# A nanobody on the helices of a carrier domain

Let's begin with the surface the binder covers: a helical patch where tryptophans and aliphatic side chains sit among polar groups and an arginine. It belongs to our target, a carrier domain-containing protein from Cyanophyceae, of which we may be seeing just one domain.

Here is the target: MQINHLITISNSGQSQIAETIQAWLVNQFAERLEIDPEDIDIHEPFDNYDLNSVETIILLKKLENWLGRNLNPTLIFNYPNIAELAKRLAEETSATRQKA

And here is the starting nanobody: QVQLQESGGGLVQPGGSLRLSCAASGFTLSLYNSYWVRQAPEKGLEWVSTISVLDGATYYKDSVKGRFTVSRDNAKNTLYLQMNSLKPEDAAQYYCAKGGGGYPYSYSDLDAIDYRGQGTQVTVSS

Here is the predicted structure of the unmutated complex.
């Protein structure tokens, strides 16, 4: 990452981005499972949701489209719950975003 | 099903104010970038304002800066545009619009818009 991007990005901005990504993911999982978003456990491993390979690819594509960038497909394995995935994506987004 | 319904347009004199509302349904407004755009008769669609979901920042076309304020009430799932010091050149059909959640190359990028409402008319006459 460029050093000048570090000067632009603050800790509070990264936390806000993580909360937004987390909320979006909660909404997607709640819709898929047909439950109230308040009942989603953000620390529950993705493996416990019984998603098959096709459903996982669809989720990743939705996330790519929502964020507006390509994602490494290994992210779901390396960051295996909503909270960890959102935190990692926020770190990546903060590091690469240019202020408008 | 995604729906956006604008309201609050009307006739005002130059220098007057209006507050536009946009009720959203079928999606959570606070999870997506939101836009105000406008179209005057026989003109193309023109970007007015954006509120970004990832950083919460607001952006404005230069000609409306300081006069217009975009805001959002998450509990009501409603977007607003407060328009002050209205000028005849502000007369247009105003639309609210929804995009994705990421940062676009430019917050004025109309290609980032997924859906828009039917609009509400703002008329400014002397």
């Amino acid at each position: 990452m460029q050093i000048n991007h570090l000067i632009t990005i603050s800790n509070s901005g990264q936390s806000q981005i993580a909360e937004t990504i987390q909320a979006w993911l909660v909404n997607q999982f709640a819709e898929r499972l047909e439950i109230d978003p308040e009942d989603i456990d953000i620390h529950e491993p993705f493996d416990n949701y019984d998603l098959n390979s096709v459903e996982t690819i669809i989720l990743l594509k939705k996330l790519e489209n929502w964020l507006g960038r390509n994602l490494n497909p290994t992210l779901i394995f390396n960051y295996p719950n909503i909270a960890e995935l959102a935190k990692r994506l926020a770190e990546e987004t903060s590091a690469t975003r240019q202020k408008a | 099903q995604v729906q956006l319904q604008e309201s609050g347009g009307g006739l005002v004199q130059p220098g007057g104010s209006l507050r536009l509302s946009c009720a959203a349904s079928g999606f959570t407004l606070s999870l997506y970038n939101s836009y105000w755009v406008r179209q005057a008769p026989e003109k193309g669609l023109e970007w007015v304002s954006t509120i970004s979901v990832l950083d919460g920042a607001t952006y404005y076309k230069d000609s409306v800066k300081g006069r217009f304020t975009v805001s959002r009430d998450n509990a009501k799932n409603t977007l607003y545009l407060q328009m002050n010091s209205l000028k005849p050149e502000d007369a247009a059909q105003y639309y609210c619009a929804k995009g994705g959640g990421g940062y676009p190359y430019s917050y004025s990028d109309l290609d980032a818009i997924d859906y828009r409402g039917q609009g509400t008319q703002v008329t400014v006459s002397s």

Numbering runs sequentially along each chain, without an antibody scheme, and the binder's three variable loops are CDR1, CDR2 and CDR3. Each round edits the parent sequence, meaning the best design so far, and is judged against it. Every structure and outcome I describe is a computed prediction, and none has been tested in the laboratory.

## Round 1: L31N

In CDR1, the binder's L31 rests against target A23, W24 and N27 and makes a backbone hydrogen bond with W66. With L31N introduced, predicted affinity falls. The variant has no reliable pose, but I infer that a polar amide replaces leucine poorly on this largely nonpolar spot.

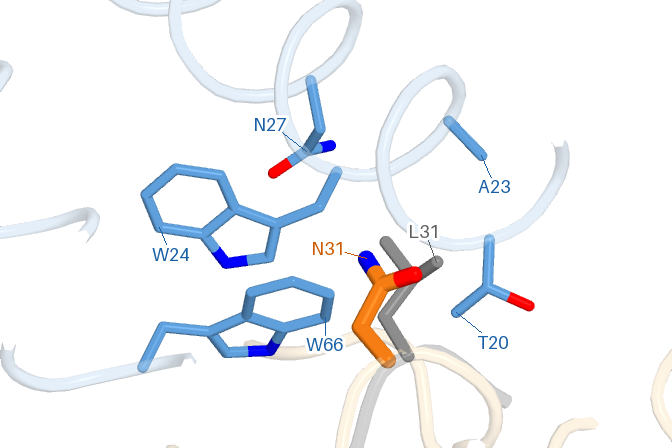
L31N is laid onto the earlier pose, with the old side chain gray, the new one orange, and target residues including A23, W24 and N27 blue. Each close-up shows one of several predicted models, with close polar atoms joined by dashes; only those that persist from model to model count as bonds in the text.

## Round 2: Y103I

Over in CDR3, Y103 lies against target T93 and R97. Adding Y103I to the binder should make binding weaker. No clear binding arrangement emerges; perhaps isoleucine, with neither a ring nor a polar group, has little to offer an arginine.

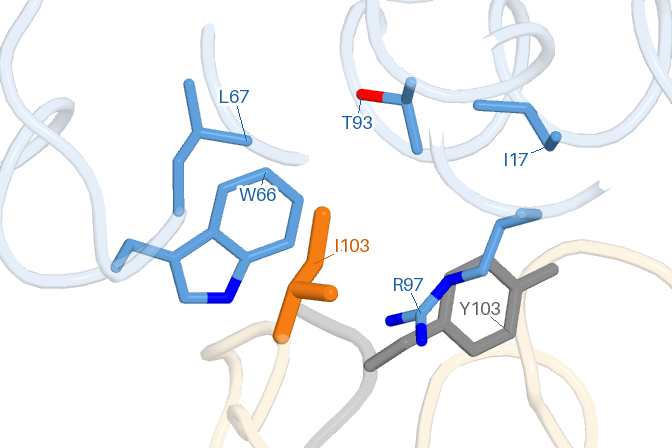
Y103I is shown with target I17, T93 and R97.

## Round 3: T28S

T28S removes a methyl group from a CDR1 residue that only grazes target N27. When it comes to this edit, predicted binding gets worse. The binder's placement becomes uncertain, and so faint a contact doesn't explain why.

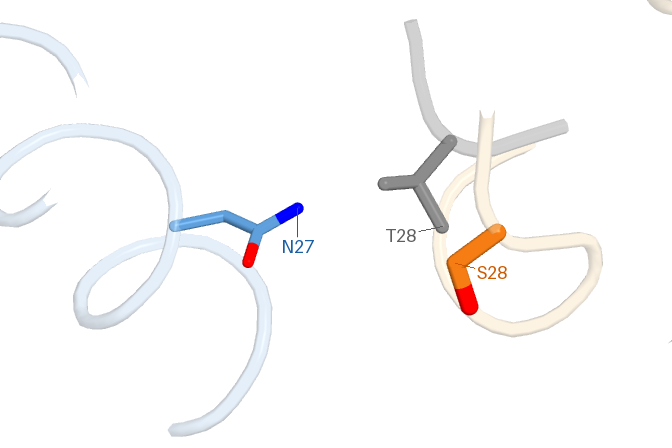
T28S appears beside target N27.

## Round 4: Y103D

Now we swap the binder's tyrosine on target T93 and R97 for a short, negatively charged aspartate. Upon Y103D, the complex is expected to form less readily. We get no trustworthy pose. An acid could pair with the arginine, but in this parent sequence that apparently doesn't make up for the ring.

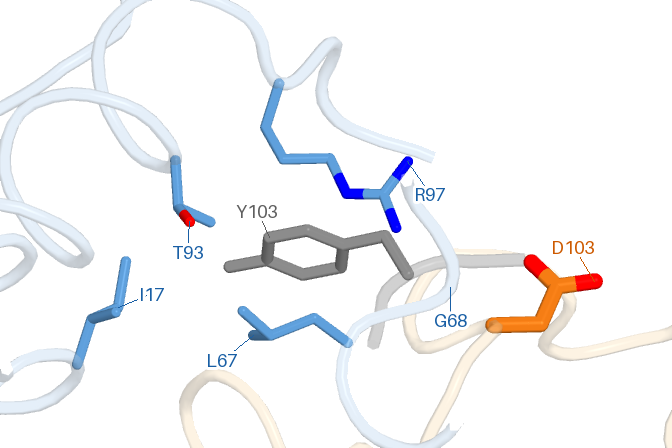
Y103D is overlaid on the earlier pose near target I17, T93 and R97.

## Round 5: Y103W

The same tyrosine, against target T93 and R97, next becomes a larger aromatic. With Y103W introduced, modelled affinity falls. The geometry is unresolved, though the result suggests that having a ring is not enough, and that this one may be too bulky.

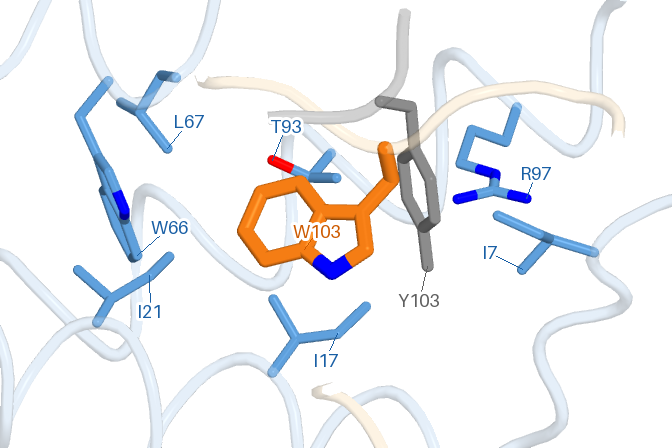
Y103W is drawn among target I17, W66, T93 and R97.

## Round 6: G101E

G101, in CDR3, hydrogen bonds to target W66, backbone to backbone. Adding G101E should weaken binding. The binder can't be placed with confidence. Glycine allows close approaches and unusual backbone angles, and this bond may depend on one or the other.

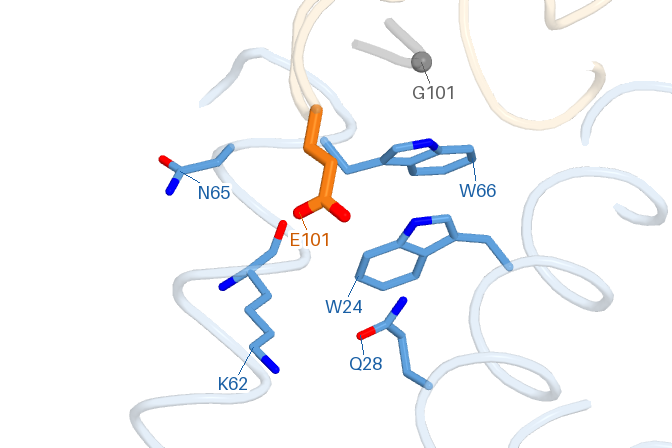
G101E is set on the earlier pose with target W24, K62, N65 and W66.

## Round 7: Y105D

Further along CDR3, Y105 has no lasting contact with the target. When we make Y105D, predicted binding gets better, and the edit joins the parent sequence. The aspartate has no lasting contact either, so the interface doesn't explain the gain. An effect on loop shape or overall charge is possible.

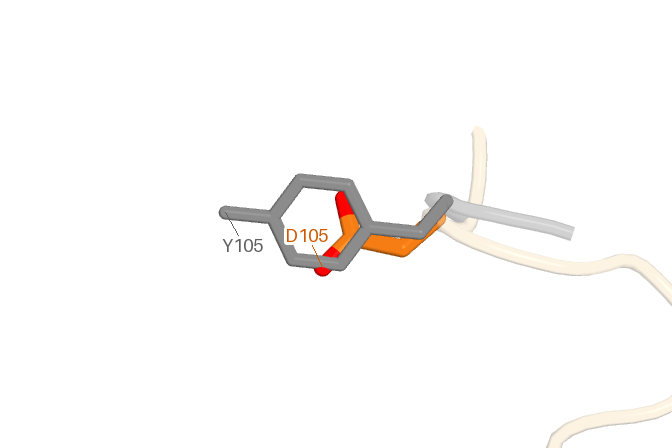
Y105D is shown with no target residue close enough to draw.

## Round 8: Y32F

Y32, in CDR1, leans on target W66 and hydrogen bonds to W24. Y32F takes away just its hydroxyl. Upon this edit, the complex is predicted to form far less readily. No dependable pose remains, but since the ring is retained, the hydroxyl's hydrogen bonding is the likely loss.

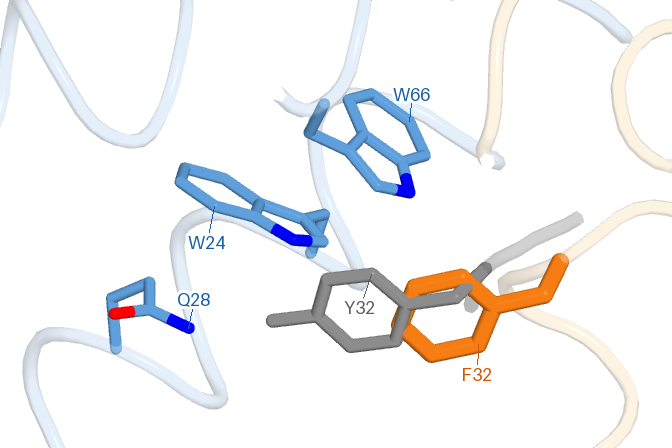
Y32F appears with target W24, Q28 and W66.

## Round 9: Y103I

With Y105D in place, isoleucine again replaces the binder's tyrosine against target T93 and R97. With Y103I introduced here, computed affinity falls sharply. The pose is again uncertain, and a branched hydrocarbon seems a poor partner for the arginine in either background.

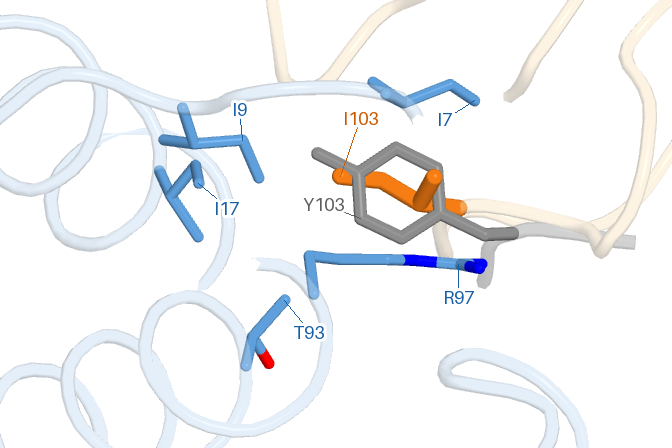
Y103I is shown alongside target I7, I17, T93 and R97.

## Round 10: D55R

Let's turn to CDR2, where D55 of the parent sequence forms a salt bridge with target R97. Adding D55R, a charge reversal, should make binding much weaker. There's no firm structure to inspect, but we have probably traded an attraction for repulsion between two arginines.

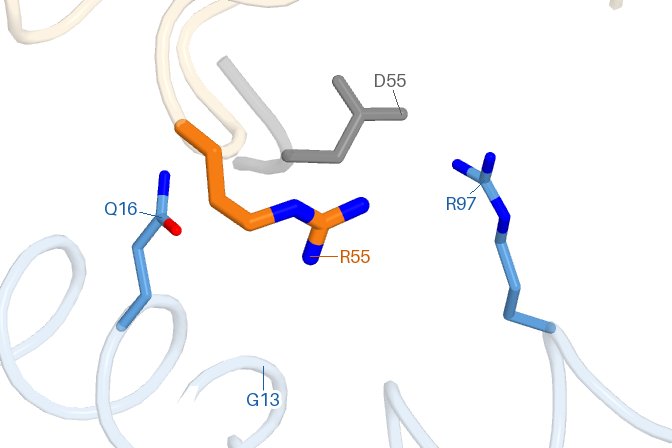
D55R is laid onto the earlier pose beside target G13, Q16 and R97.

## Round 11: T28G

T28G removes the whole side chain from the binder threonine that brushes target N27. Here, predicted binding gets much worse, and the pose is left in doubt. Since serine also fares poorly, threonine's branched side chain may help shape CDR1; its contact alone can't account for this.

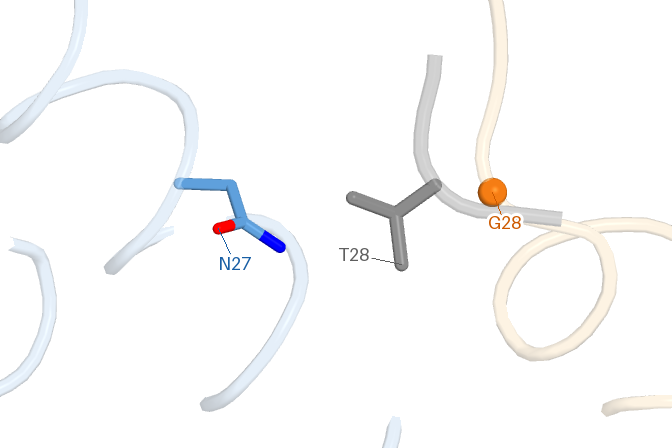
T28G is drawn next to target N27.

## Round 12: G56K

G56, in CDR2, makes only glancing contact with target Q16. Upon G56K, the complex is expected to form far less readily. Without a settled pose I can only suggest reasons: the turn may need glycine's flexibility, or a long, positive side chain may be unwelcome here.

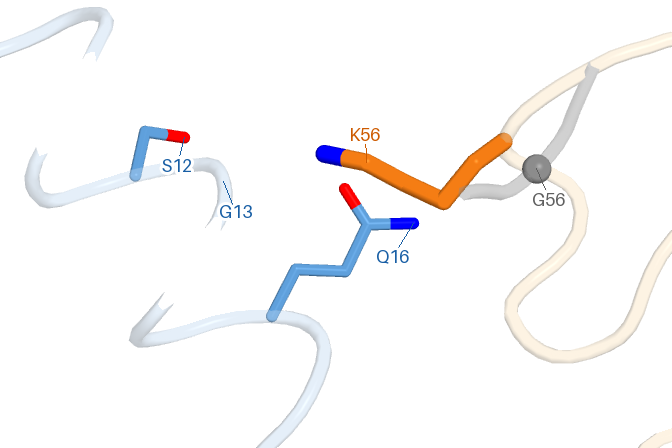
G56K is overlaid on the earlier pose with target S12, G13 and Q16.

## Round 13: D55L

Next, the binder aspartate paired with target R97 becomes leucine, roughly similar in shape but uncharged. With D55L introduced, predicted affinity drops steeply, and no convincing pose appears. Both replacements at this position remove the negative charge, so losing the salt bridge may be costly even without added repulsion.

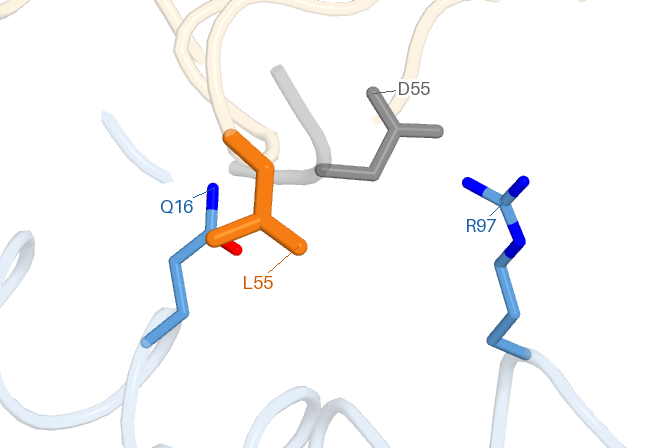
D55L is placed on the earlier pose near target Q16 and R97.

## Round 14: V53A

V53, also in CDR2, lightly touches target Q16 and T20. Adding V53A should make binding tighter, so we carry it forward with Y105D. The alanine still skims target T20. Elsewhere, binder Y59 gains a hydrogen bond to target R97, while binder L31 loses its packing against target N27. The smaller side chain plausibly lets the binder settle a little differently.

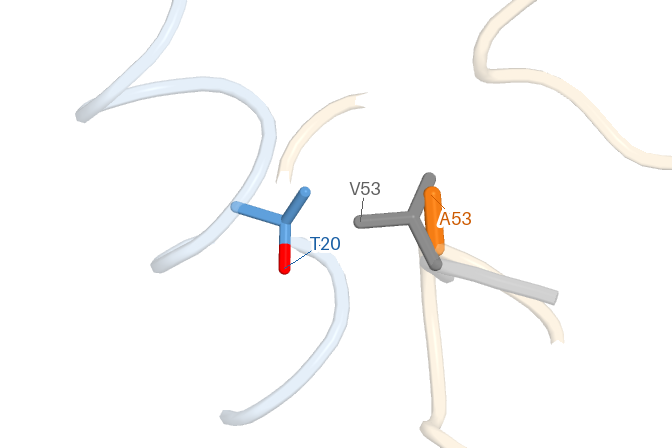
V53A appears beside target T20.

## Round 15: G101P

We return to the binder glycine whose backbone bonds to that of target W66. When it comes to G101P, modelled binding gets much worse, with no well-defined pose. Proline restricts the backbone and lacks an amide hydrogen. Together with the glutamate result, this suggests the position needs glycine's small size or freedom.

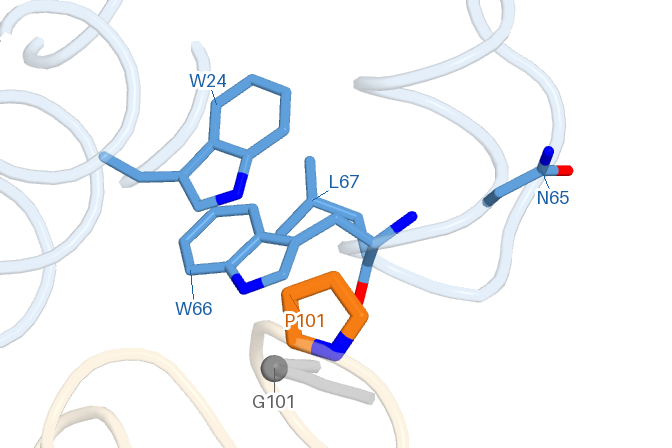
G101P is set on the earlier pose among target W24, N65, W66 and L67.

## Round 16: Y103D

In the current parent sequence, Y103 sits against target I17, T93 and R97 and hydrogen bonds to that arginine. Upon Y103D, the complex is predicted to form far more readily, and we keep the edit.

D103 makes a salt bridge with target R97. The binder's A53 and L54 gain backbone hydrogen bonds to target T20, while its Y59 loses the bond to R97. Notice that this very edit ranks worse in round 4. The difference is the presence of Y105D and V53A, which may let the loops adopt a position that suits the charge pair. We can't tell whether one or both are needed.

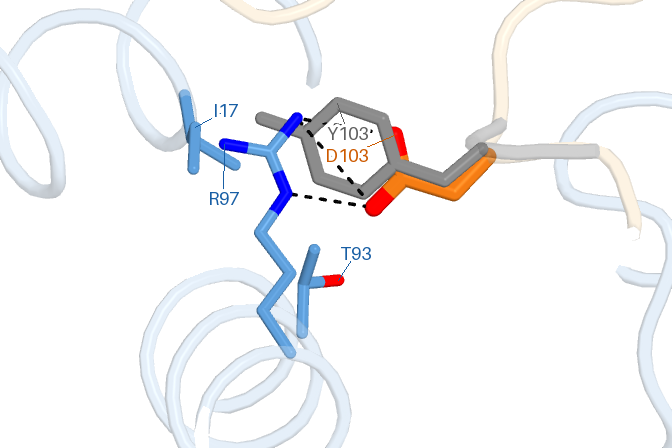
Y103D is shown with target I17, T93 and R97.

## Round 17: L31E

The binder's L31 now rests on target A23 and W24, keeping its backbone hydrogen bond with W66. With L31E introduced, computed affinity falls a long way, and the binder has no assured placement. As with asparagine, the likely problem is a polar group on a nonpolar surface, this time with a charge to bury.

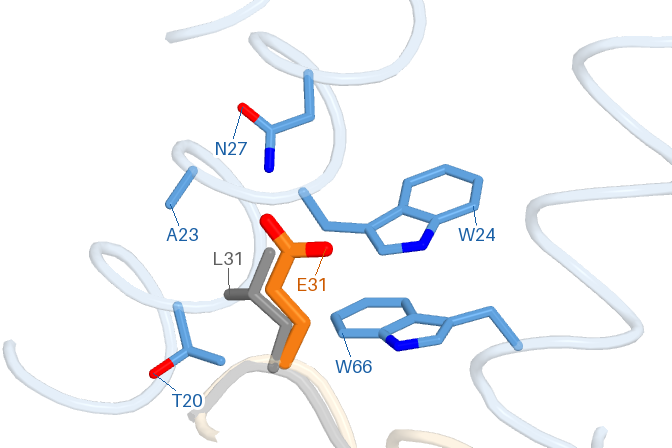
L31E is overlaid on the earlier pose with target A23, W24, N27 and W66.

## Round 18: G100W

G100, in CDR3, just reaches target W66. Adding G100W, from the smallest residue to the largest, should make binding weaker.

The tryptophan itself still hardly meets W66, but contacts shift around it. Binder L54 gains packing against target I21, W66 and L67 and loses its backbone hydrogen bond to T20. Also gone are the backbone bond from binder G101 to target W66 and the salt bridge from binder D103 to target R97. The added packing apparently doesn't repay those polar losses.

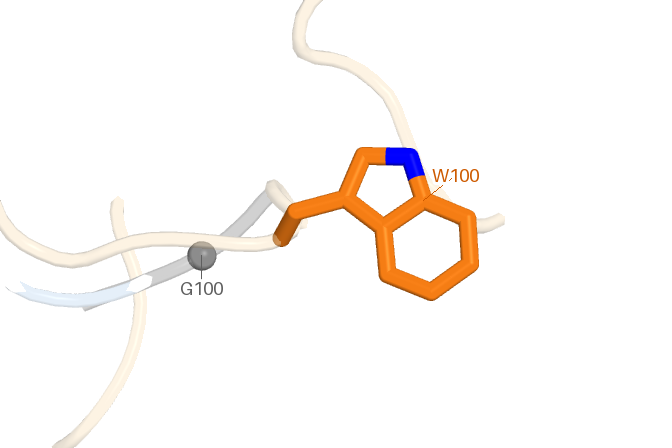
G100W is shown with the old binder laid onto the new pose and no target residue near enough to draw.

## Round 19: L54I

L54, in CDR2, nestles against target I17 and T20, with a backbone hydrogen bond to T20. L54I moves its side-chain branch closer to the backbone. With this edit, predicted binding gets much worse.

I54 contacts target I17 and I21 but gives up its hold on T20. Binder D55 gains a backbone hydrogen bond to target Q16, and binder D103 gains packing against target R97. I infer that leucine's shape seats the loop on T20 in a way these new contacts can't replace.

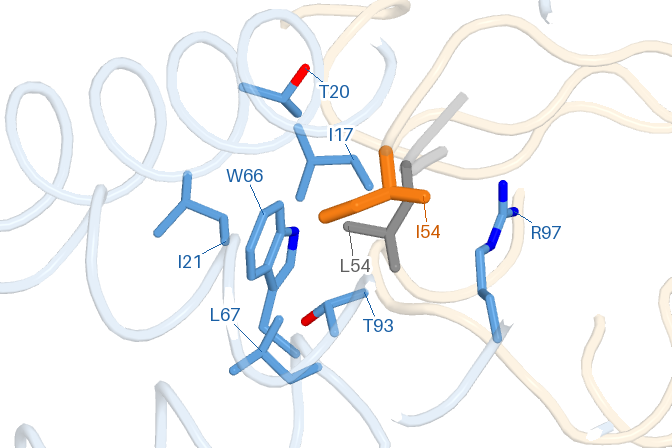
L54I is drawn among target I17, T20, I21 and R97.

## Y105D, V53A and Y103D together

The best design overall is the one from round 16, carrying these three edits. It ranks far above the start in predicted binding, and its interface is modelled with confidence.

Here is its sequence: QVQLQESGGGLVQPGGSLRLSCAASGFTLSLYNSYWVRQAPEKGLEWVSTISALDGATYYKDSVKGRFTVSRDNAKNTLYLQMNSLKPEDAAQYYCAKGGGGDPDSYSDLDAIDYRGQGTQVTVSS

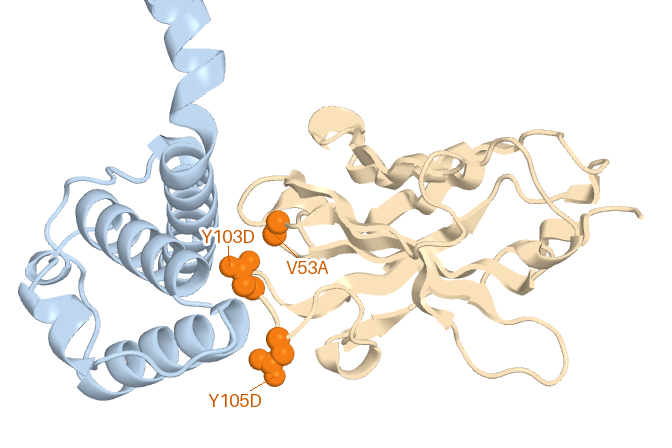
The whole final complex shows the target in pale blue, the binder in pale orange, and the side chains that differ from the start as orange spheres.

So what does this target want from a binder? Around target R97, the predictions favor negative charge, with aspartates at binder positions 55 and 103 forming salt bridges. Aspartate at 103 is favored only in the background carrying A53 and D105, so treat those three as a set.

Around target A23, W24 and W66, they favor leucine at binder position 31 and tyrosine at 32, although that tyrosine's hydrogen bond to W24 isn't evident in the final interface. Binder G101 and G102 hold target W66 through the backbone, and glycine is preferred at 100 too. On target I17 and T20, they favor leucine at binder position 54 beside a small alanine at 53, both making backbone hydrogen bonds to T20.

The predictions argue against polar replacements at binder position 31, removing the hydroxyl at 32 or the charge at 55, isoleucine at 54 or 103, and tryptophan at 103. They also disfavor every replacement tried for the binder's T28, G56, G100 and G101, so don't assume that a residue with little side-chain contact is free to change.